Redesigning a minibinder against a Chitinophagaceae copper chaperone

The target was a copper chaperone from Chitinophagaceae, or possibly one domain of it.

Target sequence: MEILVFKTNLINTDHINHVKPVLNLHPLIIEWNVDLHDCDKILRVVAENIPAVEVEKILYDAGYVCEALK

Starting binder sequence: NLEKEERKKAKEEFIKLYDEYLKLKPKLSEEKKEKFREKIFEYRKQFYFVVGDYEGGGKSPEEKVDYKEQIEIAKKMIKELKKLQ

Co-folded model of the target and the binder:
């Protein structure tokens, strides 16, 4: 089980509702949350053996920026 | 009950620290924000920000949040932010 953290451009509830179905249905993602108050719009993902680039691709395919933090 | 009141007080303390964090972080240049992110990477993984009705959205229920732990993480992050000012 891993915790991944990303900087995003998810800025409001409409964006959250847009990505929610794909994140909630992903078999390796256990839980996730977005800090819309943080200037980096932080996405936190708890998952089983998911590479950060797969989460980045999910957001990219939905039309958002997502960059794994190190 | 007493546990409910203790949790409410811890949440209120956390919210004050979180508000301070939110004010300090944007004041940094992008270069200093990058230094901050590197410094607090391990703490950021444990940092929960779900306040109220799951702000930011997602699946994490607020009931799981350990506010005493979050207070300590917020204090550490604020200390690092102040050093970078």

All structures and binding outcomes here were computed, and none was tested in an experiment.

In round 1, changing the binder's glutamate 38 to methionine was predicted to impair binding severely. Glu38, in the second helix, had only grazed target Lys70, yet the variant could not be placed reliably on the target. So faint a contact did not explain the loss.

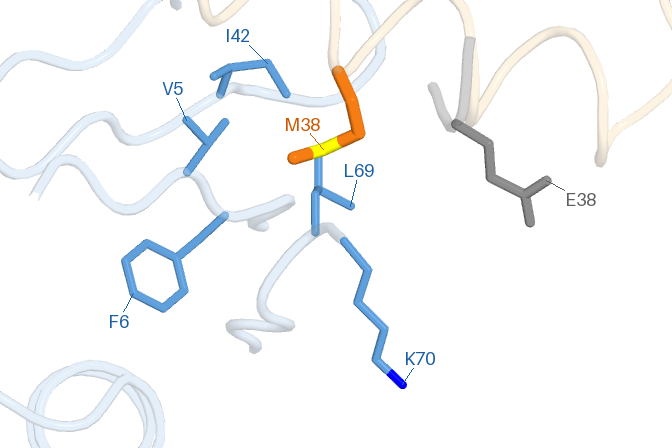
Glutamate 38 to methionine, overlaid on the earlier pose near target Leu69 and Lys70, with the old side chain gray, the new one orange and target residues blue. Throughout, dashed lines are the polar contacts of just the one model drawn; the text counts only contacts that most of the models share.

Round 2 changed lysine 45 to glutamine and phenylalanine 49 to glutamate, and the modelled interaction got much weaker. Lys45 had touched target Ile3 and made a backbone hydrogen bond with target Arg44, while Phe49 had rested on target Asp35. No dependable complex emerged. A carboxylate beside that aspartate may have been repelled, but neither change was tested alone.

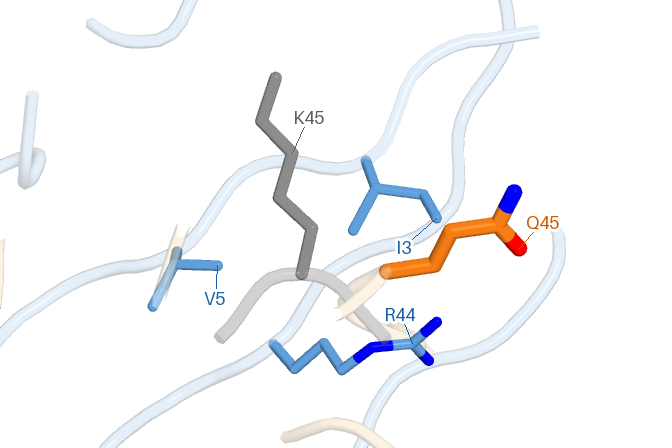
Lysine 45 to glutamine, overlaid on the earlier pose, with target Ile3, Val5 and Arg44.

Changing lysine 25 to valine and glycine 58 to arginine in round 3 weakened the modelled interaction. Lys25, in the first helix, had formed salt bridges with target Asp38 and Asp40. Valine, short and uncharged, only brushed target Cys39, and Arg58 hardly reached target Trp32. A new bridge from binder Arg44 to target Asp40 apparently did not compensate.

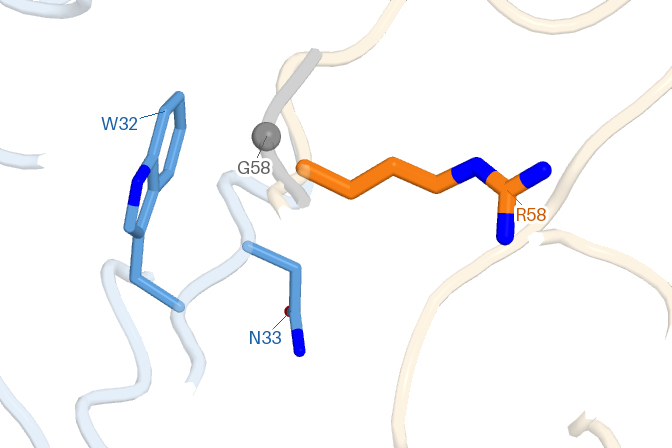
Glycine 58 to arginine, with target Trp32 and Asn33.

Round 4, tyrosine 21 to lysine, was predicted to impair binding greatly. Tyr21 had lain against target Asp38 and hydrogen-bonded to it, whereas the variant had no convincing bound position. Even beside an aspartate, a flexible positive side chain seemed a poor substitute for a ring bearing a hydroxyl.

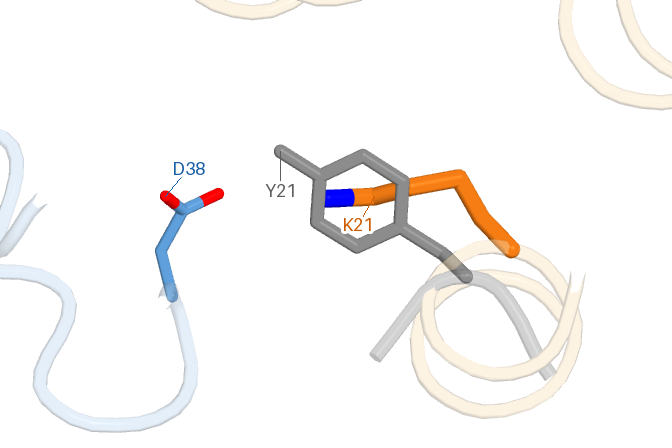
Tyrosine 21 to lysine, with target Asp38.

With lysine 25 changed to serine in round 5, the modelled interaction became far weaker. No reliable arrangement was found. Serine lacked the reach and charge to bridge target Asp38 and Asp40, which suggested that lysine helped anchor this acidic loop.

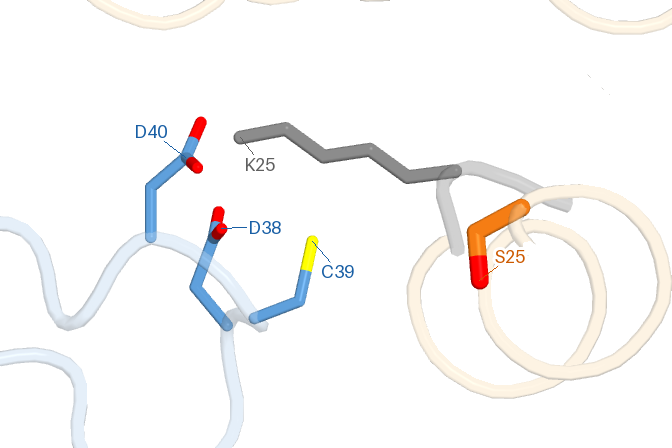
Lysine 25 to serine, overlaid on the earlier pose, with target Asp38, Cys39 and Asp40.

Round 6 changed arginine 37 to valine and was predicted to impair binding sharply. Arg37, in the second helix, had bridged to target Asp40 and touched target Leu69, despite lying near the like charge of target Lys7. The variant's placement was uncertain, so those contacts probably outweighed any repulsion.

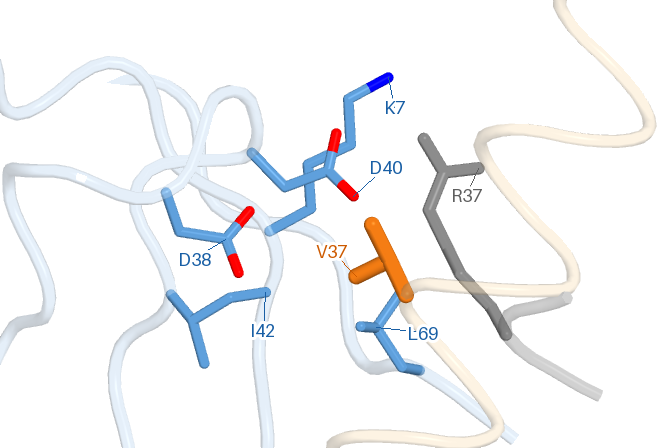
Arginine 37 to valine, overlaid on the earlier pose, with target Lys7, Asp40 and Leu69.

In round 7, tyrosine 21 to serine and lysine 59 to leucine together weakened the modelled interaction. Ser21 lost hold of target Asp38, and Leu59 lacked the earlier backbone hydrogen bond to target Trp32. The binder's loop paired differently, with Glu55 and Gly57 bonding backbone to backbone with target Val34 and Trp32, but this apparently fell short of offsetting the losses.

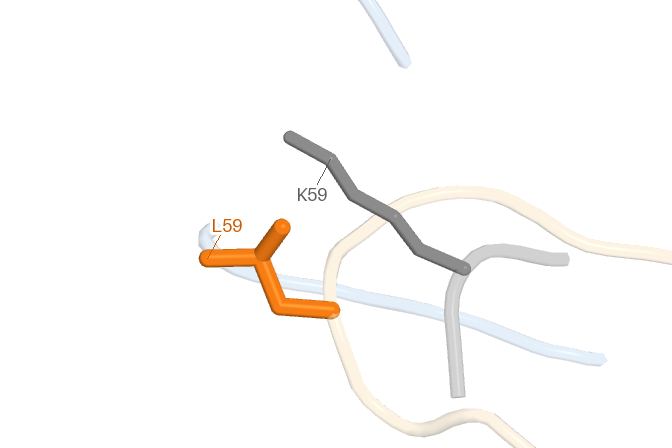
Lysine 59 to leucine, with the old binder overlaid on the new pose and no target residue close enough to draw.

Round 8 combined leucine 22 to glutamine with glutamate 38 to aspartate, a pair predicted to impair binding. Gln22 still lay against target His37, while Asp38 on the binder made no steady contact. Binder Tyr21 and Phe41 lost their packing on target Asp38 and Leu69, respectively, so the harm may have been indirect.

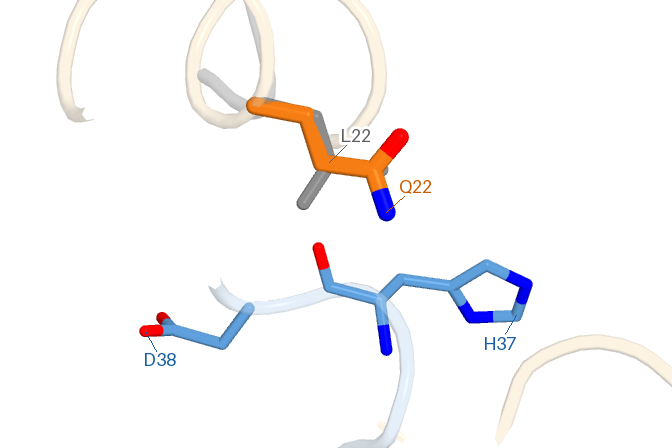
Leucine 22 to glutamine, with target His37 and Asp38.

When round 9 changed arginine 44 to serine and phenylalanine 49 to isoleucine, the modelled interaction got much weaker. Binder Arg44 had stretched across target Val5 and Ile42, and Phe49 had covered target Asp35. Smaller side chains may have left that surface unfilled, though there was no trustworthy complex to inspect.

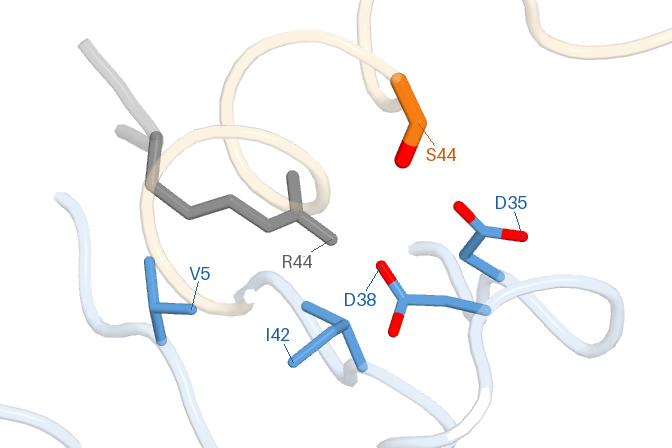
Arginine 44 to serine, overlaid on the earlier pose, with target Val5, Asp35, Asp38 and Ile42.

Lysine 25 to asparagine plus phenylalanine 49 to isoleucine, in round 10, was predicted to impair binding. Ile49 kept the contact with target Asp35, but Asn25 only skimmed target Asp38 and Cys39. The missing salt bridges were a plausible cause, although the isoleucine could also have contributed.

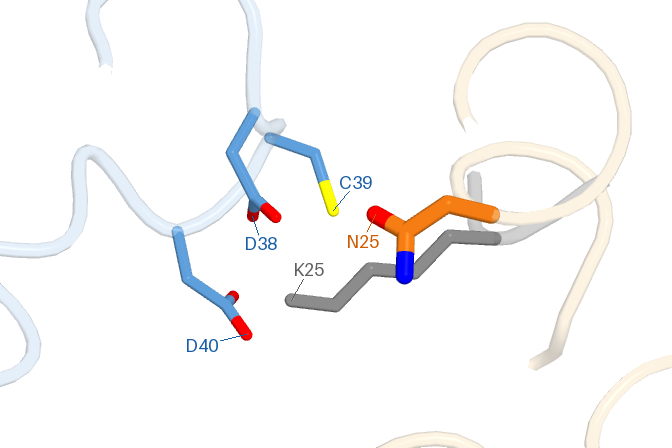
Lysine 25 to asparagine, with target Asp38, Cys39 and Asp40.

Round 11 changed phenylalanine 47 to aspartate and glycine 58 to methionine, leaving the modelled interaction far weaker. Both loop residues had been peripheral, Phe47 near target Arg44 and Gly58 near target Ile16, Trp32 and Asn33. These light contacts did not explain why the variant lacked a clear bound position.

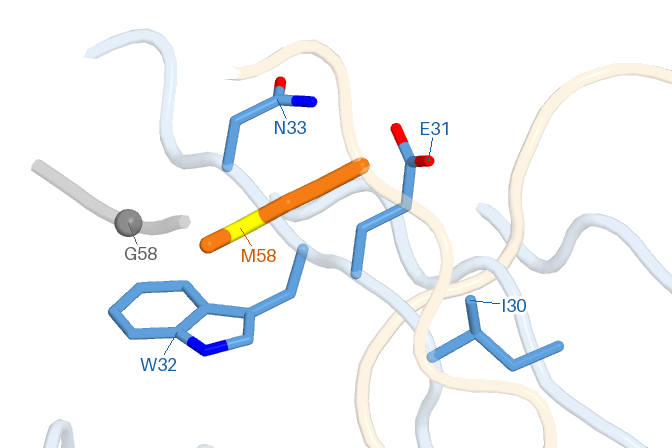
Glycine 58 to methionine, overlaid on the earlier pose, with target Ile30, Glu31, Trp32 and Asn33.

In round 12, arginine 37 to tyrosine was predicted to impair binding heavily. As with valine, no reliable complex formed, suggesting that bulk could not replace the salt bridge to target Asp40. The starting sequence remained the working design.

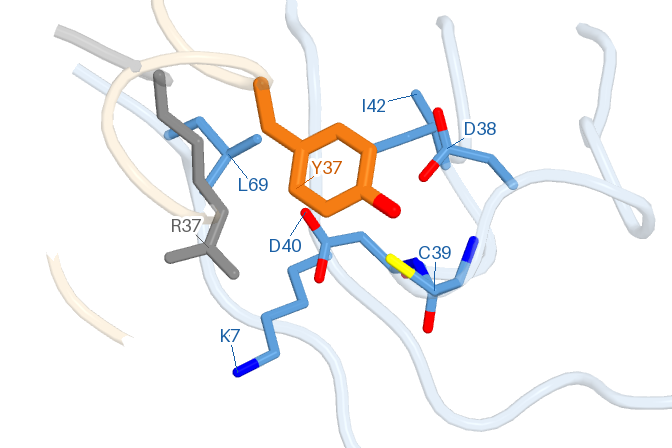
Arginine 37 to tyrosine, overlaid on the earlier pose, with target Lys7, Asp40 and Leu69.

Round 13 changed glutamate 55 to glutamine, and the modelled interaction got stronger. Glu55 had scarcely met target Val34 and His37. Gln55 settled against target Ile16 and Leu36 and made a backbone-to-backbone hydrogen bond with target Val34, while binder Tyr54 and Gly57 bonded to the backbone of target Trp32. A neutral amide was probably easier than a carboxylate to tuck beside hydrophobic side chains, helping the loop lie along the target's strand. Gln55 entered the working design.

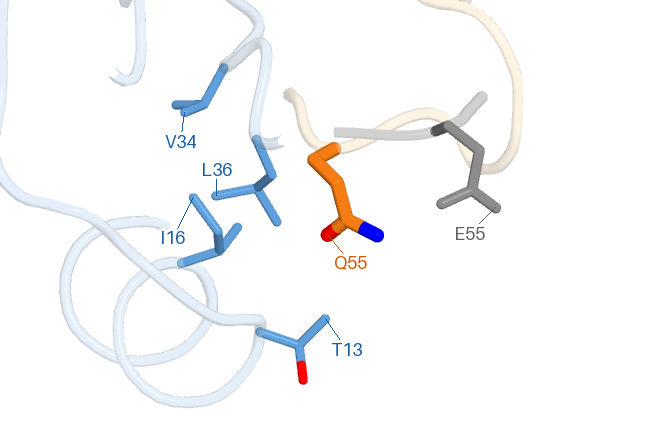
Glutamate 55 to glutamine, with the old binder overlaid on the new pose beside target Ile16, Val34 and Leu36.

Changing lysine 45 to phenylalanine and tyrosine 48 to phenylalanine in round 14 was predicted to impair binding severely. Phe45 kept the backbone bond to target Arg44 but left target Ile3, and Phe48 no longer rested on that arginine. The binder shifted, and its own Arg44 lost contact with target Ile42 and a salt bridge to target Asp38. Either change could have been responsible.

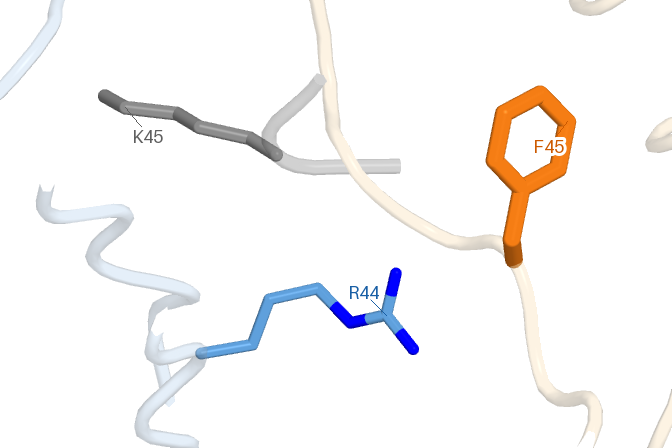
Lysine 45 to phenylalanine, with the old binder overlaid on the new pose beside target Arg44.

Round 15, glycine 56 to asparagine, made the modelled interaction much weaker. Gly56 had only brushed target Lys20, Trp32 and Asn33, yet the variant could not be positioned with confidence. Asparagine may have disturbed the loop, but the contacts offered no clear cause.

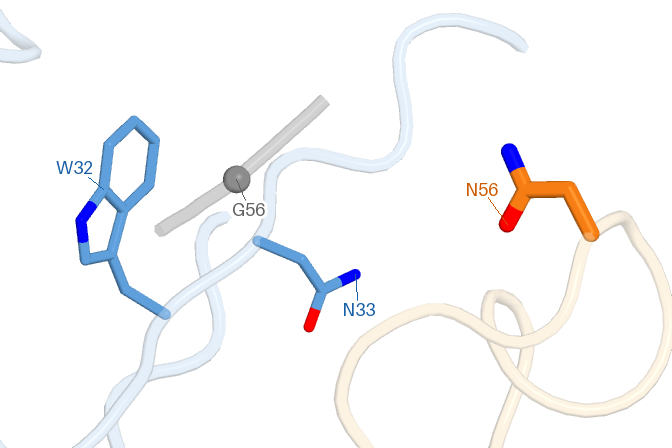
Glycine 56 to asparagine, overlaid on the earlier pose, with target Trp32 and Asn33.

In round 16, lysine 25 to arginine was predicted to impair binding greatly. The salt bridges to target Asp38 and Asp40 survived, but binder Tyr18, Tyr21 and Pro26 lost their packing on target His37, Asp38 and Cys39, respectively. Charge alone was evidently insufficient, and the broader arginine tip may have spoiled the fit of the surrounding helix.

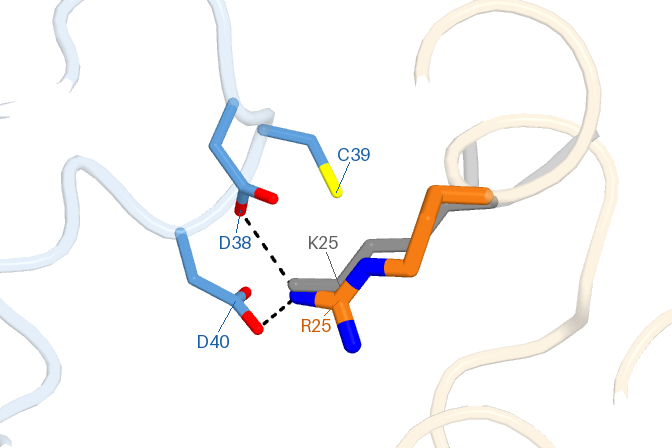
Lysine 25 to arginine, with target Asp38, Cys39 and Asp40.

After phenylalanine 41 was changed to tryptophan in round 17, the modelled interaction got weaker. Phe41 had touched target Leu69 and Lys70, whereas the larger ring kept only the lysine. Binder Arg44 traded target Asp38 and Ile42 for target Val5 and Leu69, suggesting that the extra bulk rearranged a useful neighbour.

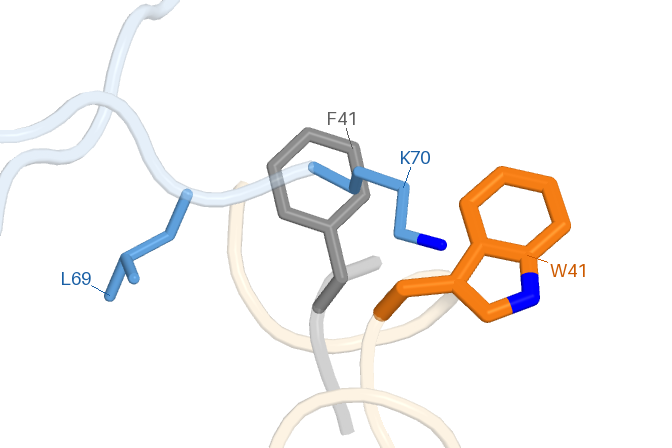
Phenylalanine 41 to tryptophan, with target Leu69 and Lys70.

Round 18 paired leucine 22 to valine with valine 51 to tyrosine and was predicted to improve binding. Val22 stayed against target His37, and Tyr51 now packed there too, where Val51 had hardly reached. Binder Tyr18 gained packing on target Asp35, and binder Arg37 regained target Leu69. An aromatic ring plausibly enclosed the histidine better, though neither change was isolated. Both joined the working design.

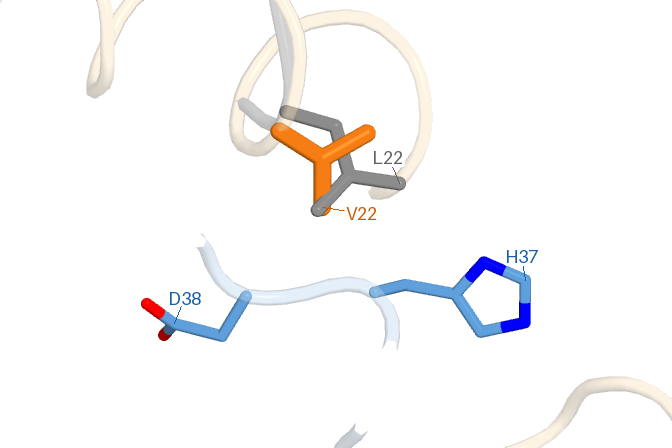
Leucine 22 to valine, with target His37 and Asp38.

Glycine 56 to threonine, in round 19, left predicted binding essentially unchanged. Thr56 only grazed target Ile16 and Trp32. Binder Tyr48 and Val50 gained contacts with target Asn33, while binder Gln55 lost those with target Val34 and Leu36, perhaps an even trade. Glycine therefore seemed not to be strictly required, but the working design kept it.

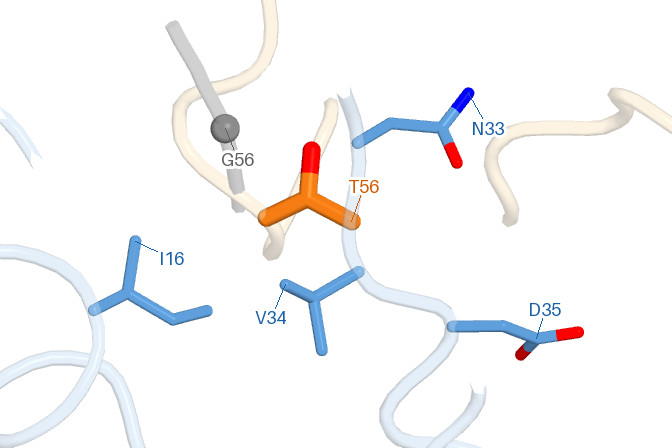
Glycine 56 to threonine, with the old binder overlaid on the new pose beside target Ile16, Asn33 and Val34.

The best design came from round 18 and carried leucine 22 to valine, valine 51 to tyrosine and glutamate 55 to glutamine. Its interface was confidently modelled, and it was predicted to bind far better than the start.

Final binder sequence: NLEKEERKKAKEEFIKLYDEYVKLKPKLSEEKKEKFREKIFEYRKQFYFVYGDYQGGGKSPEEKVDYKEQIEIAKKMIKELKKLQ

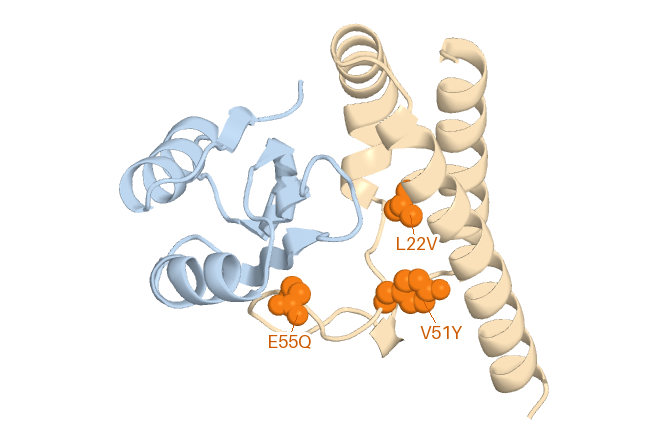
The final complex, with the target pale blue, the binder pale orange and side chains that differ from the start as orange spheres.

Overall, the predictions favored a binder fitted closely around the target's acidic stretch from Asp35 to Asp40. On the binder, that meant hydrogen-bonding tyrosines at 18 and 21, lysine specifically at 25, and salt-bridging arginines at 37 and 44. They also favored valine at 22 together with tyrosine at 51 around target His37, and neutral glutamine at 55 in a loop paired with the backbone of target Trp32 and Val34. Binder Phe41, Lys45 and Phe49 supplied further packing. The predictions argued against shortening or enlarging binder Lys25, removing the ring at 21 or the charge at 37, and placing tryptophan at 41, methionine at 38 or asparagine at 56.